# Mutational analysis of an antibody Fv designed against a bacterial lysozyme

The target is a lysozyme from Gammaproteobacteria: MQISPKGLELIKSHESLQLDAYLCPAKVWTIGYGHTGDVVRGQRITEAGADKLLLNDLQRFEKAVNAVLVPLDQDQYDALVSFAFNVGVGAFNSSTLLRLLNHGDYAGAAGQFKRWNKGGGKVLPGLVRRREEERALFEGES

The starting Fv, numbered sequentially within each chain, is: VH: QVQLQESGPGLVKPSETLSLTCTVSGFSISDYRLHWVRQAPGKGLEWLGVISSSGNAYYNTPFTSRLTISVDTSKNQFSLKLSSVTAADTAVYYCARQKRRALKHWGQGTLVTVSS VL: EIVLTQSPDFQSVTPKEKVTITCRASQSIGNYLHWYQQKPDQSPKLLIKHASKLESGIPSRFSGSGSGTDFTLTINSLEAEDAATYYCQQSYKALVTFGQGTKLEIK

A model of the two together, with the target as the first chain:
Amino acid sequence: MQISPKGLELIKSHESLQLDAYLCPAKVWTIGYGHTGDVVRGQRITEAGADKLLLNDLQRFEKAVNAVLVPLDQDQYDALVSFAFNVGVGAFNSSTLLRLLNHGDYAGAAGQFKRWNKGGGKVLPGLVRRREEERALFEGES
Amino acid sequence: QVQLQESGPGLVKPSETLSLTCTVSGFSISDYRLHWVRQAPGKGLEWLGVISSSGNAYYNTPFTSRLTISVDTSKNQFSLKLSSVTAADTAVYYCARQKRRALKHWGQGTLVTVSS
Amino acid sequence: EIVLTQSPDFQSVTPKEKVTITCRASQSIGNYLHWYQQKPDQSPKLLIKHASKLESGIPSRFSGSGSGTDFTLTINSLEAEDAATYYCQQSYKALVTFGQGTKLEIK
């Protein structure tokens, strides 16, 4: 499976777009929707170029979600890719969400999204909103 | 318009394999979870299993050793194979599409009789 | 496995009367319960999704209620065409189950 336009829009709505290369706080050259790799100072891309980089960057998260052992519809797939993109493949692979999901507990897995709402030990309102949108998509409510 | 149509032999001999295909139109099977449900004459609905376009399937517990559900996205079809059939497998077989966790669209059903 | 137990198994009913069918789940399933109508020689037809949401094109005399373990399908003013078998179905887990069915007959 691969992410749909609906899933791509969900990710883009929660990520910042930068068409000019910038130096992130970790001192890595960054462009588009958080893309790193072969980015140089002064580089500029189009919105279409940023979308292409994002689709390429999503491939490893799609690989992680494609390893799920139970049937997924497109909405569930998109929600999980968005989640894995934000929390990281390692966190996704070790999550209680994935363990419940792989045992066929879709409702239990849906209840796990809300637990991933912290940055630096604090609940972040942006993550609360993102997790709820991902949960709603996973449940066919959006 | 969404449509599902079951097809396959109406008569199967005991111990053989029952094989059915569901052909769909009006939607892409890659976007949905697809189900097989059967109903023995005069009995209730019995869920058999579900599949997604990834080929991942989930089977009802009594059928895990005999049942295979598969998908062919290029033909917009999914299929059922039930091995080692007996008279207890005589039923109307339905395919159905799940939408928002409910089985909204159903095929018309096809009767399969297991008889020698 | 989540077992759904319907009550009654069947019922003779008079037109214009209110009919109530119950479905009890062996564990809490939230609102992940759906109701179907099946007339003789026809495919099942979705009536109610998510315990209480009426499916498009279904007459308003049908309604659903409940959450958790106890669910009810109500027909407020029975019509002759409502003679059918009714099933509840849960989608809480990947392993789907149906209730045993409730057959309604016209007196």
């Amino acid at each position: 499976m691969q992410i749909s336009p609906k899933g791509l829009e969900l990710i883009k709505s929660h990520e910042s777009l930068q068409l000019d290369a910038y130096l992130c706080p970790a001192k890595v050259w960054t462009i588009g929707y958080g893309h790193t790799g072969d980015v140089v100072r002064g580089q500029r891309i189009t919105e279409a170029g940023a979308d292409k980089l994002l689709l390429n960057d999503l491939q490893r998260f799609e690989k992680a979600v494609n390893a799920v052992l139970v049937p997924l519809d497109q909405d569930q797939y998109d929600a999980l890719v968005s989640f894995a993109f934000n929390v990281g493949v390692g966190a996704f692979n070790s999550s209680t969400l994935l363990r419940l999901l792989n045992h066929g507990d879709y409702a239990g897995a849906a209840g796990q999204f809300k637990r991933w709402n912290k940055g630096g030990g604090k609940v972040l309102p942006g993550l609360v909103r993102r997790r709820e949108e991902e949960r709603a998509l996973f449940e066919g409510e959006s | 318009q969404v449509q599902l149509q079951e097809s396959g032999p109406g008569l199967v001999k005991p111990s053989e394999t029952l094989s059915l295909t569901c052909t769909v139109s009006g939607f892409s099977i890659s976007d949905y979870r697809l189900h097989w449900v059967r109903q023995a004459p005069g009995k209730g609905l019995e869920w058999l299993g579900v599949i997604s376009s990834s080929g991942n399937a989930y089977y009802n517990t009594p059928f895990t050793s005999r049942l295979t559900i598969s998908v062919d996205t290029s033909k917009n079809q999914f299929s059922l194979k039930l091995s080692s059939v007996t008279a207890a497998d005589t039923a109307v077989y339905y395919c159905a599409r799940q939408k928002r966790r409910a089985l909204k669209h159903w095929g018309q059903g096809t009767l399969v009789t297991v008889s020698s | 496995e989540i077992v759904l137990t319907q009550s009654p198994d069947f019922q003779s009913v008079t037109p214009k009367e209110k009919v109530t069918i119950t479905c009890r789940a062996s564990q809490s399933i939230g609102n992940y319960l759906h109701w179907y109508q099946q007339k003789p020689d026809q495919s099942p037809k979705l009536l109610i999704k998510h315990a209480s949401k009426l499916e498009s094109g279904i007459p308003s005399r049908f309604s659903g209620s409940g959450s958790g373990t106890d669910f009810t399908l109500t027909i407020n003013s029975l019509e002759a065409e409502d003679a059918a078998t009714y099933y509840c179905q849960q989608s809480y887990k990947a392993l789907v189950t149906f209730g045993q069915g409730t057959k309604l007959e016209i007196k």

All structures and binding outcomes described here come from computation rather than experiment.

## 1. Heavy R100K

In the heavy R100K variant, predicted recognition of the target is about equal to that of the starting design. In CDR-H3, Arg100 hydrogen-bonds to the backbone of target Gly140, whereas lysine only rests against that residue. The bond appears to contribute little, and arginine stays.

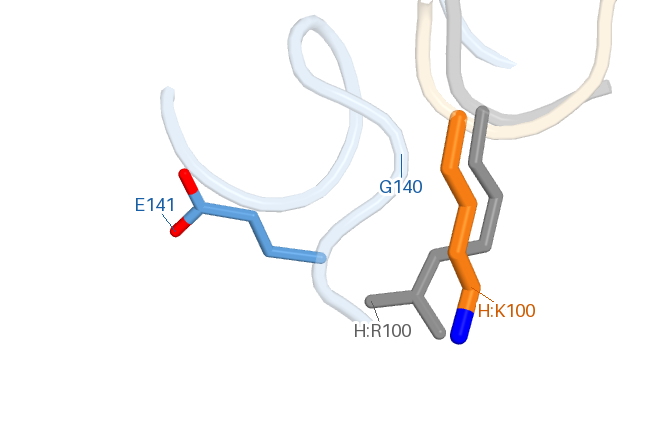
Heavy R100K beside target Gly140 and Glu141, with the old side chain gray, the new one orange and target residues blue. These views use one predicted model apiece and draw its polar contacts as dashes; the discussion ignores those that don't recur across predictions.

## 2. Heavy R33L

Binding after heavy R33L is predicted to improve greatly. Arg33, in CDR-H1, lies against target Pro71, Leu72, Asp73 and Tyr106 and hydrogen-bonds to the last. Leucine gives up Tyr106 but keeps the other three, suggesting that this partly nonpolar loop suits a compact hydrophobic side chain better than a long, charged one. The variant becomes the running best.

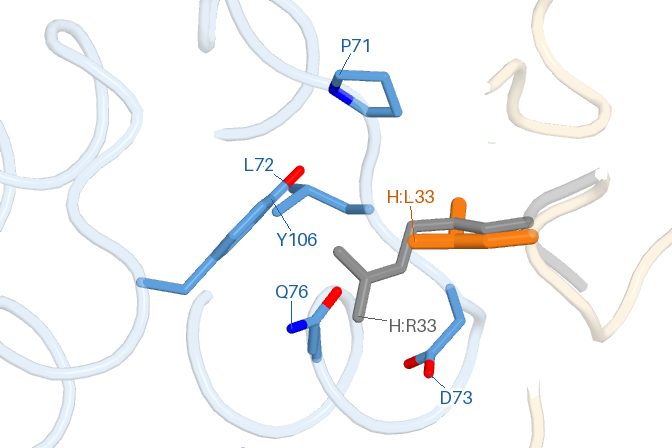
Heavy R33L with target Pro71, Leu72, Asp73 and Tyr106.

## 3. Light Y92A

Light Y92A is expected to leave the Fv better able to bind. This CDR-L3 position loses its packing against target Ala107, but its backbone now hydrogen-bonds to Tyr106 as well as Ala107, and light Lys93 gains a salt bridge to target Asp105. Removing the ring may let the two backbones settle together. Alanine is carried forward.

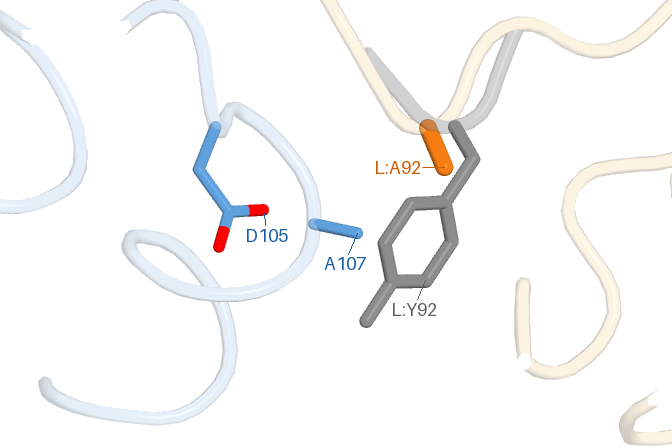
Light Y92A with target Asp105 and Ala107.

## 4. Heavy N56Y

For heavy N56Y, the prediction is sharply reduced binding. Asn56, in CDR-H2, touches target Val70 and Pro71 and hydrogen-bonds to the Val70 backbone. Tyrosine adds contact with target Leu69 and moves the bond there, while heavy Tyr58 loses Val70. The new ring may crowd its neighbour, and it is not retained.

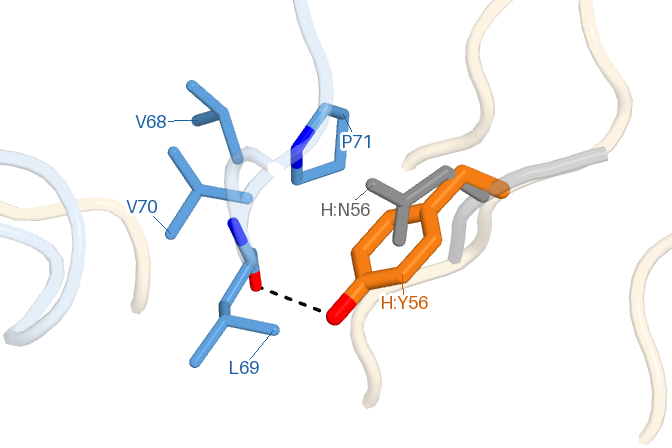
Heavy N56Y along target Val68 to Pro71.

## 5. Heavy L33I

In the heavy L33I variant, modelled recognition is far poorer than in the running best. Isoleucine meets the same target residues as leucine, yet heavy Asp31 loses both its backbone hydrogen bond and its packing with target Gln74. Branching next to the backbone may displace CDR-H1, so hydrophobicity alone seems insufficient here.

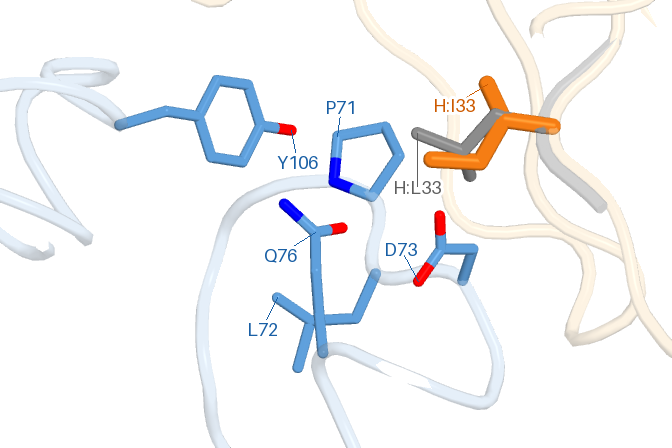
Heavy L33I with target Pro71, Leu72 and Asp73.

## 6. Heavy S52W

Computed binding after heavy S52W deteriorates severely. Ser52, in CDR-H2, sits against target Pro71, and tryptophan extends to Val70. Despite some new contacts elsewhere, heavy Asp31 parts from target Gln74, heavy Ser54 leaves target Met1, and heavy Arg100 approaches the like-charged target Lys6. The bulky indole probably shifts the whole Fv.

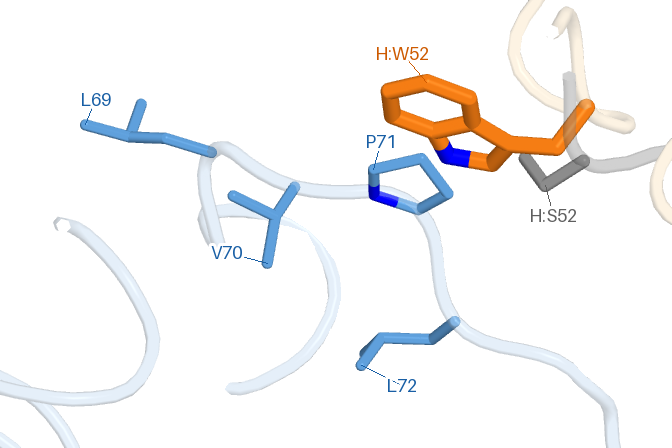
Heavy S52W along target Leu69 to Leu72.

## 7. Heavy S52Y and light K93N

Together, heavy S52Y and light K93N are predicted to leave the Fv much less able to bind. Tyrosine still touches target Pro71, but the heavy chain again loses its contacts with Gln74 and Met1. Light Asn93 trades the salt bridge with target Asp105 for a hydrogen bond to the Gly104 backbone. The resemblance to S52W points to position 52, although neither mutation is isolated.

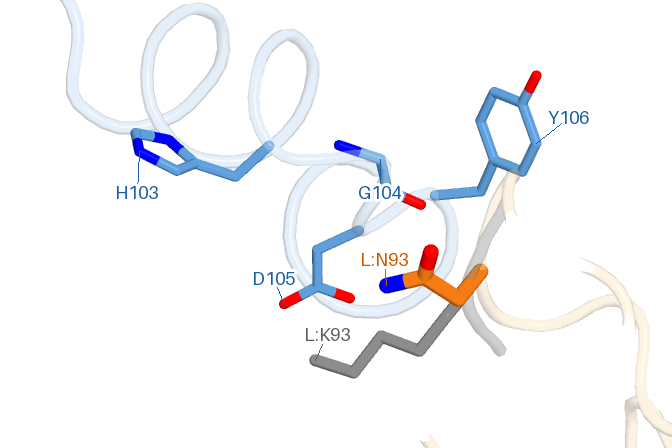
Light K93N with target Gly104, Asp105 and Tyr106.

## 8. Heavy D31Y and heavy N56R

For heavy D31Y with heavy N56R, the prediction is improved binding. Tyr31 preserves aspartate's packing and backbone hydrogen bond with target Gln74. Arg56 reaches further than asparagine, bonding to the backbones of target Asn66 and Val68 instead of Val70 while lying along Leu69, Val70 and Pro71. Guanidinium groups suit exposed carbonyls, but the gain cannot be assigned to either mutation alone. Both enter the running best.

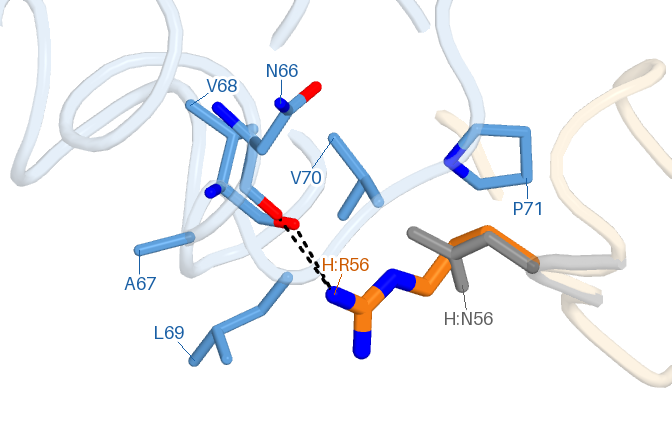
Heavy N56R along target Asn66 to Pro71.

## 9. Heavy R101N

In the heavy R101N variant, predicted recognition roughly matches that of the running best. Arg101, in CDR-H3, contacts target Tyr106 and forms a salt bridge with Glu139, whereas asparagine hydrogen-bonds to the Glu139 backbone. The charge pair thus appears replaceable, though arginine is kept.

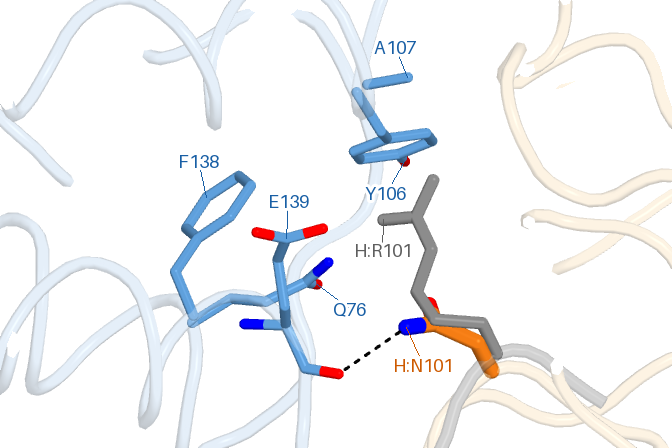
Heavy R101N with target Tyr106 and Glu139.

## 10. Heavy S52Y and light A92K

Modelled binding after heavy S52Y and light A92K deteriorates greatly. Heavy Tyr52 leaves target Pro71 for Met1, Leu72 and Asp73 and bonds to the Gln74 backbone, while heavy Tyr31 loses its own bond there. Light Lys92 keeps alanine's backbone bonds and pairs with target Asp105, but light Lys93 loses that salt bridge. Both mutations seem to displace existing interactions, and neither is kept.

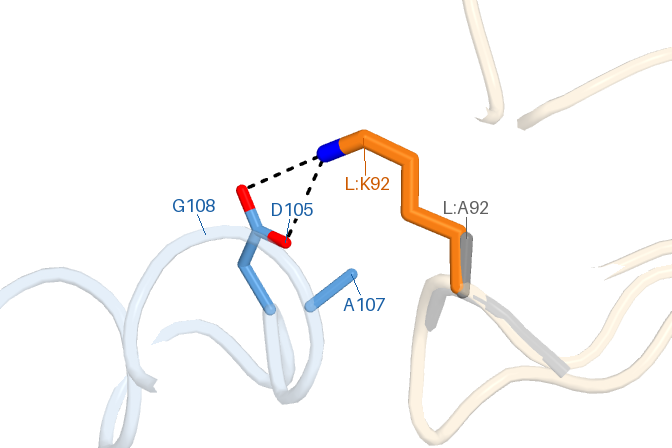
Light A92K with target Asp105, Ala107 and Gly108.

## 11. Light A94L

Light A94L is expected to leave the Fv about as able to bind as before. In CDR-L3, leucine retains alanine's backbone bond to target Gly104 and its contacts with Gly104 and Tyr106. It also reaches target Val70, but heavy Tyr58 loses that contact, so the changes may cancel. Alanine remains.

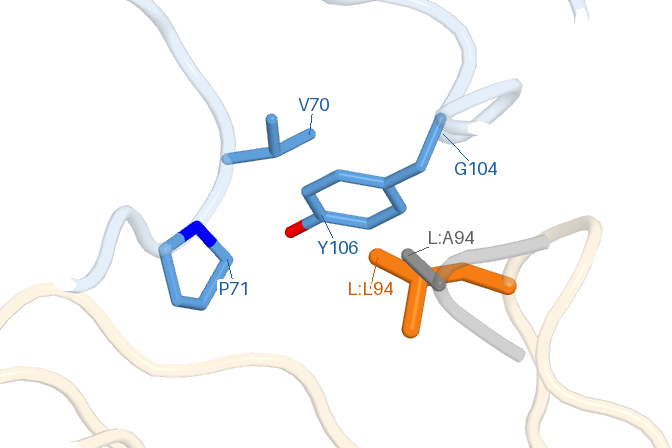
Light A94L with target Val70, Gly104 and Tyr106.

## 12. Heavy Y31R and heavy L33Y

For heavy Y31R with heavy L33Y, the prediction is much weaker binding. Tyr33 covers target Pro71, Leu72 and Asp73 as leucine does, adding hydrogen bonds to their backbones and to Gln76. Arg31, however, loses target Gln74 and finds no lasting partner. The added bonds apparently fail to compensate, though either mutation could be responsible.

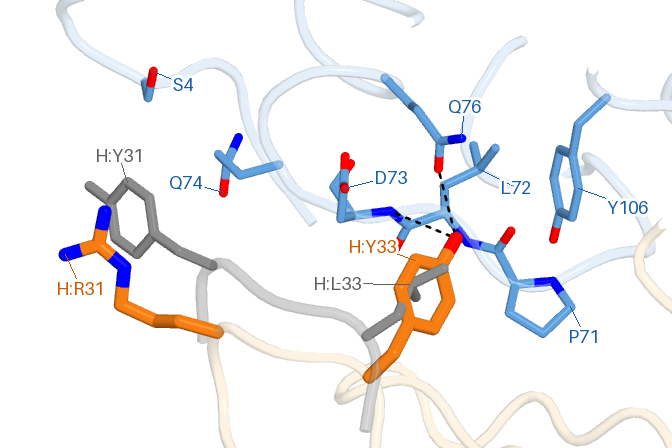
Heavy L33Y and Y31R with target Pro71 to Gln74 and Gln76.

## 13. Light S52K

In the light S52K variant, computed recognition is comparable to that of the running best. Neither serine nor lysine at this CDR-L2 position engages the target consistently, which probably explains the result. The mutation is not carried forward.

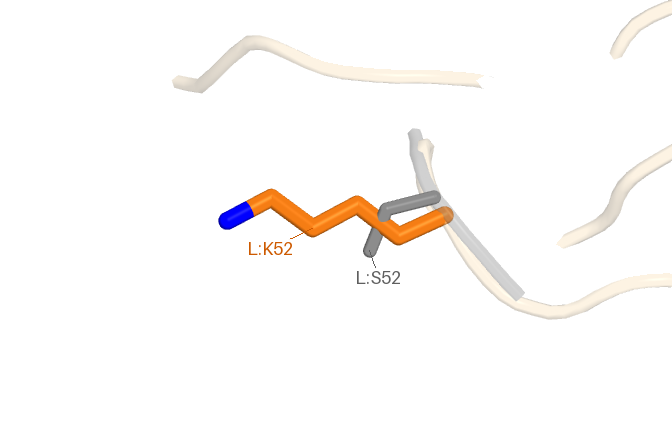
Light S52K, with no target residue near enough to be drawn.

## 14. Heavy S52T

Binding after heavy S52T is predicted to deteriorate sharply. Threonine still meets target Pro71, now joined by heavy Val50, but heavy Tyr31 loses its backbone bond to target Gln74 and heavy Ser54 loses target Met1. One added methyl group thus echoes the effect of tryptophan, implying very little spare room.

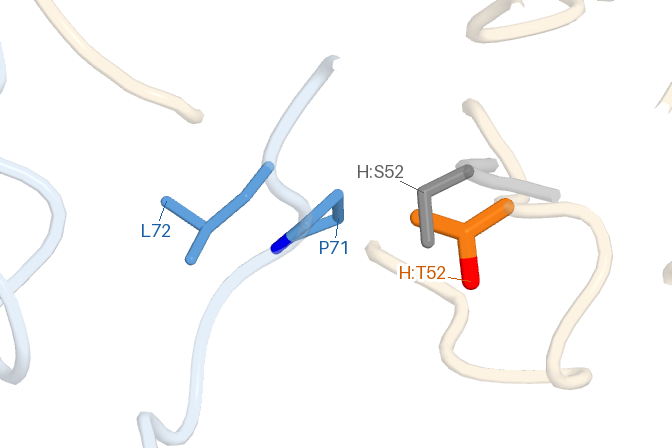
Heavy S52T with target Pro71 and Leu72.

## 15. Heavy R56T

Heavy R56T is expected to leave the ability to bind essentially unchanged. Threonine keeps target Val70 and Pro71 but gives up Leu69 and the bonds to Asn66 and Val68. Those bonds therefore seem dispensable, which cautions against crediting them for the gain in variant 8. Arginine stays.

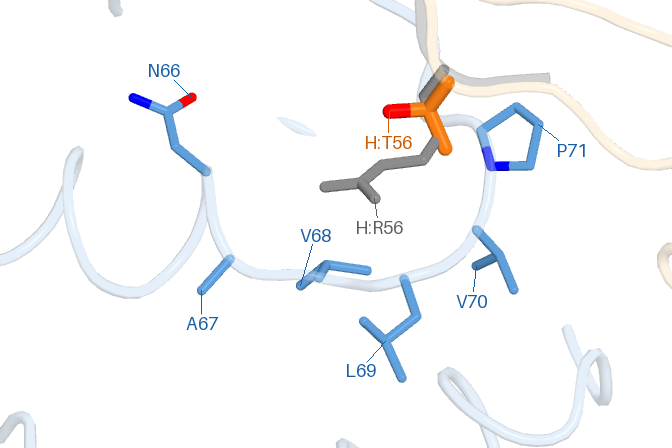
Heavy R56T along target Asn66 to Pro71.

## 16. Heavy R56Y

For heavy R56Y, the prediction is reduced binding. Tyrosine covers target Leu69, Val70 and Pro71 like arginine, but bonds to the Leu69 backbone instead of Asn66 and Val68. Since threonine sheds the same bonds without penalty, their loss does not explain the result. As in variant 4, the rigid ring may fit poorly.

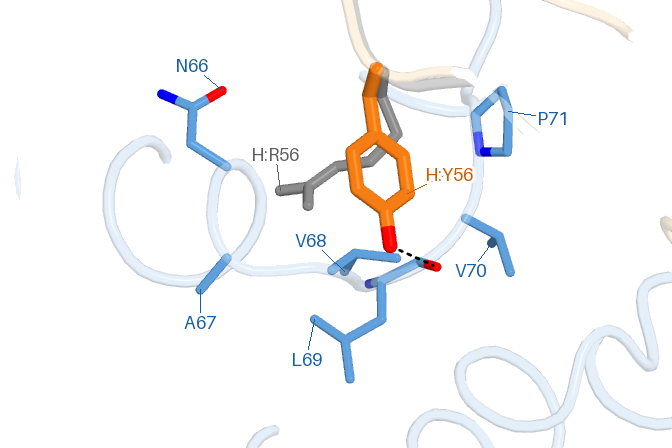
Heavy R56Y along target Asn66 to Pro71.

## 17. Heavy L33D

In the heavy L33D variant, predicted recognition is poorer than in the running best. Aspartate loses target Pro71 and Leu72 and, although it bonds to the Asp73 backbone, brings a like charge close to that residue. Heavy Gln98 and Arg101 gain polar contacts with target Asp73, apparently too little to offset the repulsion and lost packing.

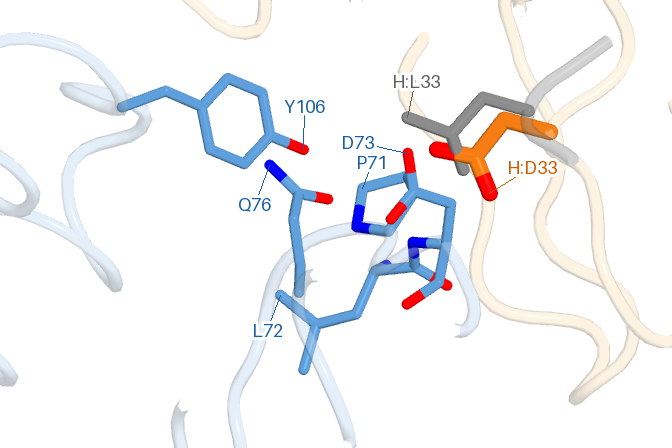
Heavy L33D with target Pro71, Leu72, Asp73 and Gln76.

## The final design and the target's preferences

The best design combines heavy D31Y, R33L and N56R with light Y92A, and is predicted to bind far better than the starting Fv, through a confidently modelled interface.

Its sequence is: VH: QVQLQESGPGLVKPSETLSLTCTVSGFSISYYLLHWVRQAPGKGLEWLGVISSSGRAYYNTPFTSRLTISVDTSKNQFSLKLSSVTAADTAVYYCARQKRRALKHWGQGTLVTVSS VL: EIVLTQSPDFQSVTPKEKVTITCRASQSIGNYLHWYQQKPDQSPKLLIKHASKLESGIPSRFSGSGSGTDFTLTINSLEAEDAATYYCQQSAKALVTFGQGTKLEIK

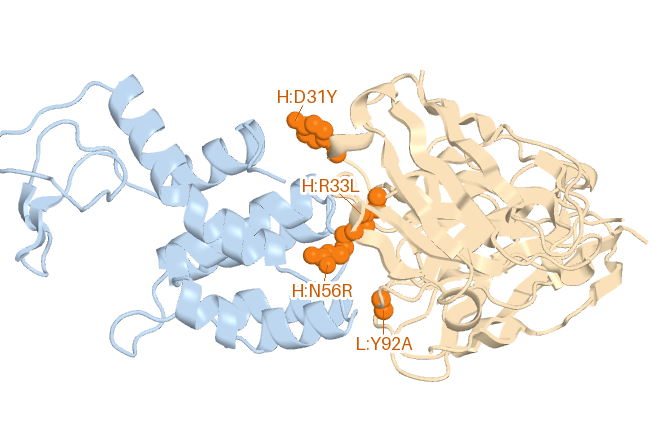
The final complex, with the target pale blue, the binder pale orange and side chains that differ from the start as orange spheres.

The predictions favor a binder that holds two stretches of the target, Leu69 to Gln74 with the heavy chain and Gly104 to Ala107 with CDR-L3. On the first, they favor leucine at heavy 33 and a small serine at heavy 52, both against target Pro71. Heavy 31, as tyrosine or aspartate, supplies a backbone bond to target Gln74, and every variant that loses this bond fares far worse. Heavy 56 accepts arginine or threonine. On the second stretch, they favor alanine at light 92, which pairs backbone to backbone while light Lys93 meets target Asp105. Heavy 100, heavy 101 and light 94 tolerate the replacements tried.

The computed results argue against enlarging heavy 52, against tyrosine at heavy 56, and against charge or β-branching at heavy 33. Around target Pro71, they favor a side chain that fits without disturbing its neighbours over one that merely adds contacts.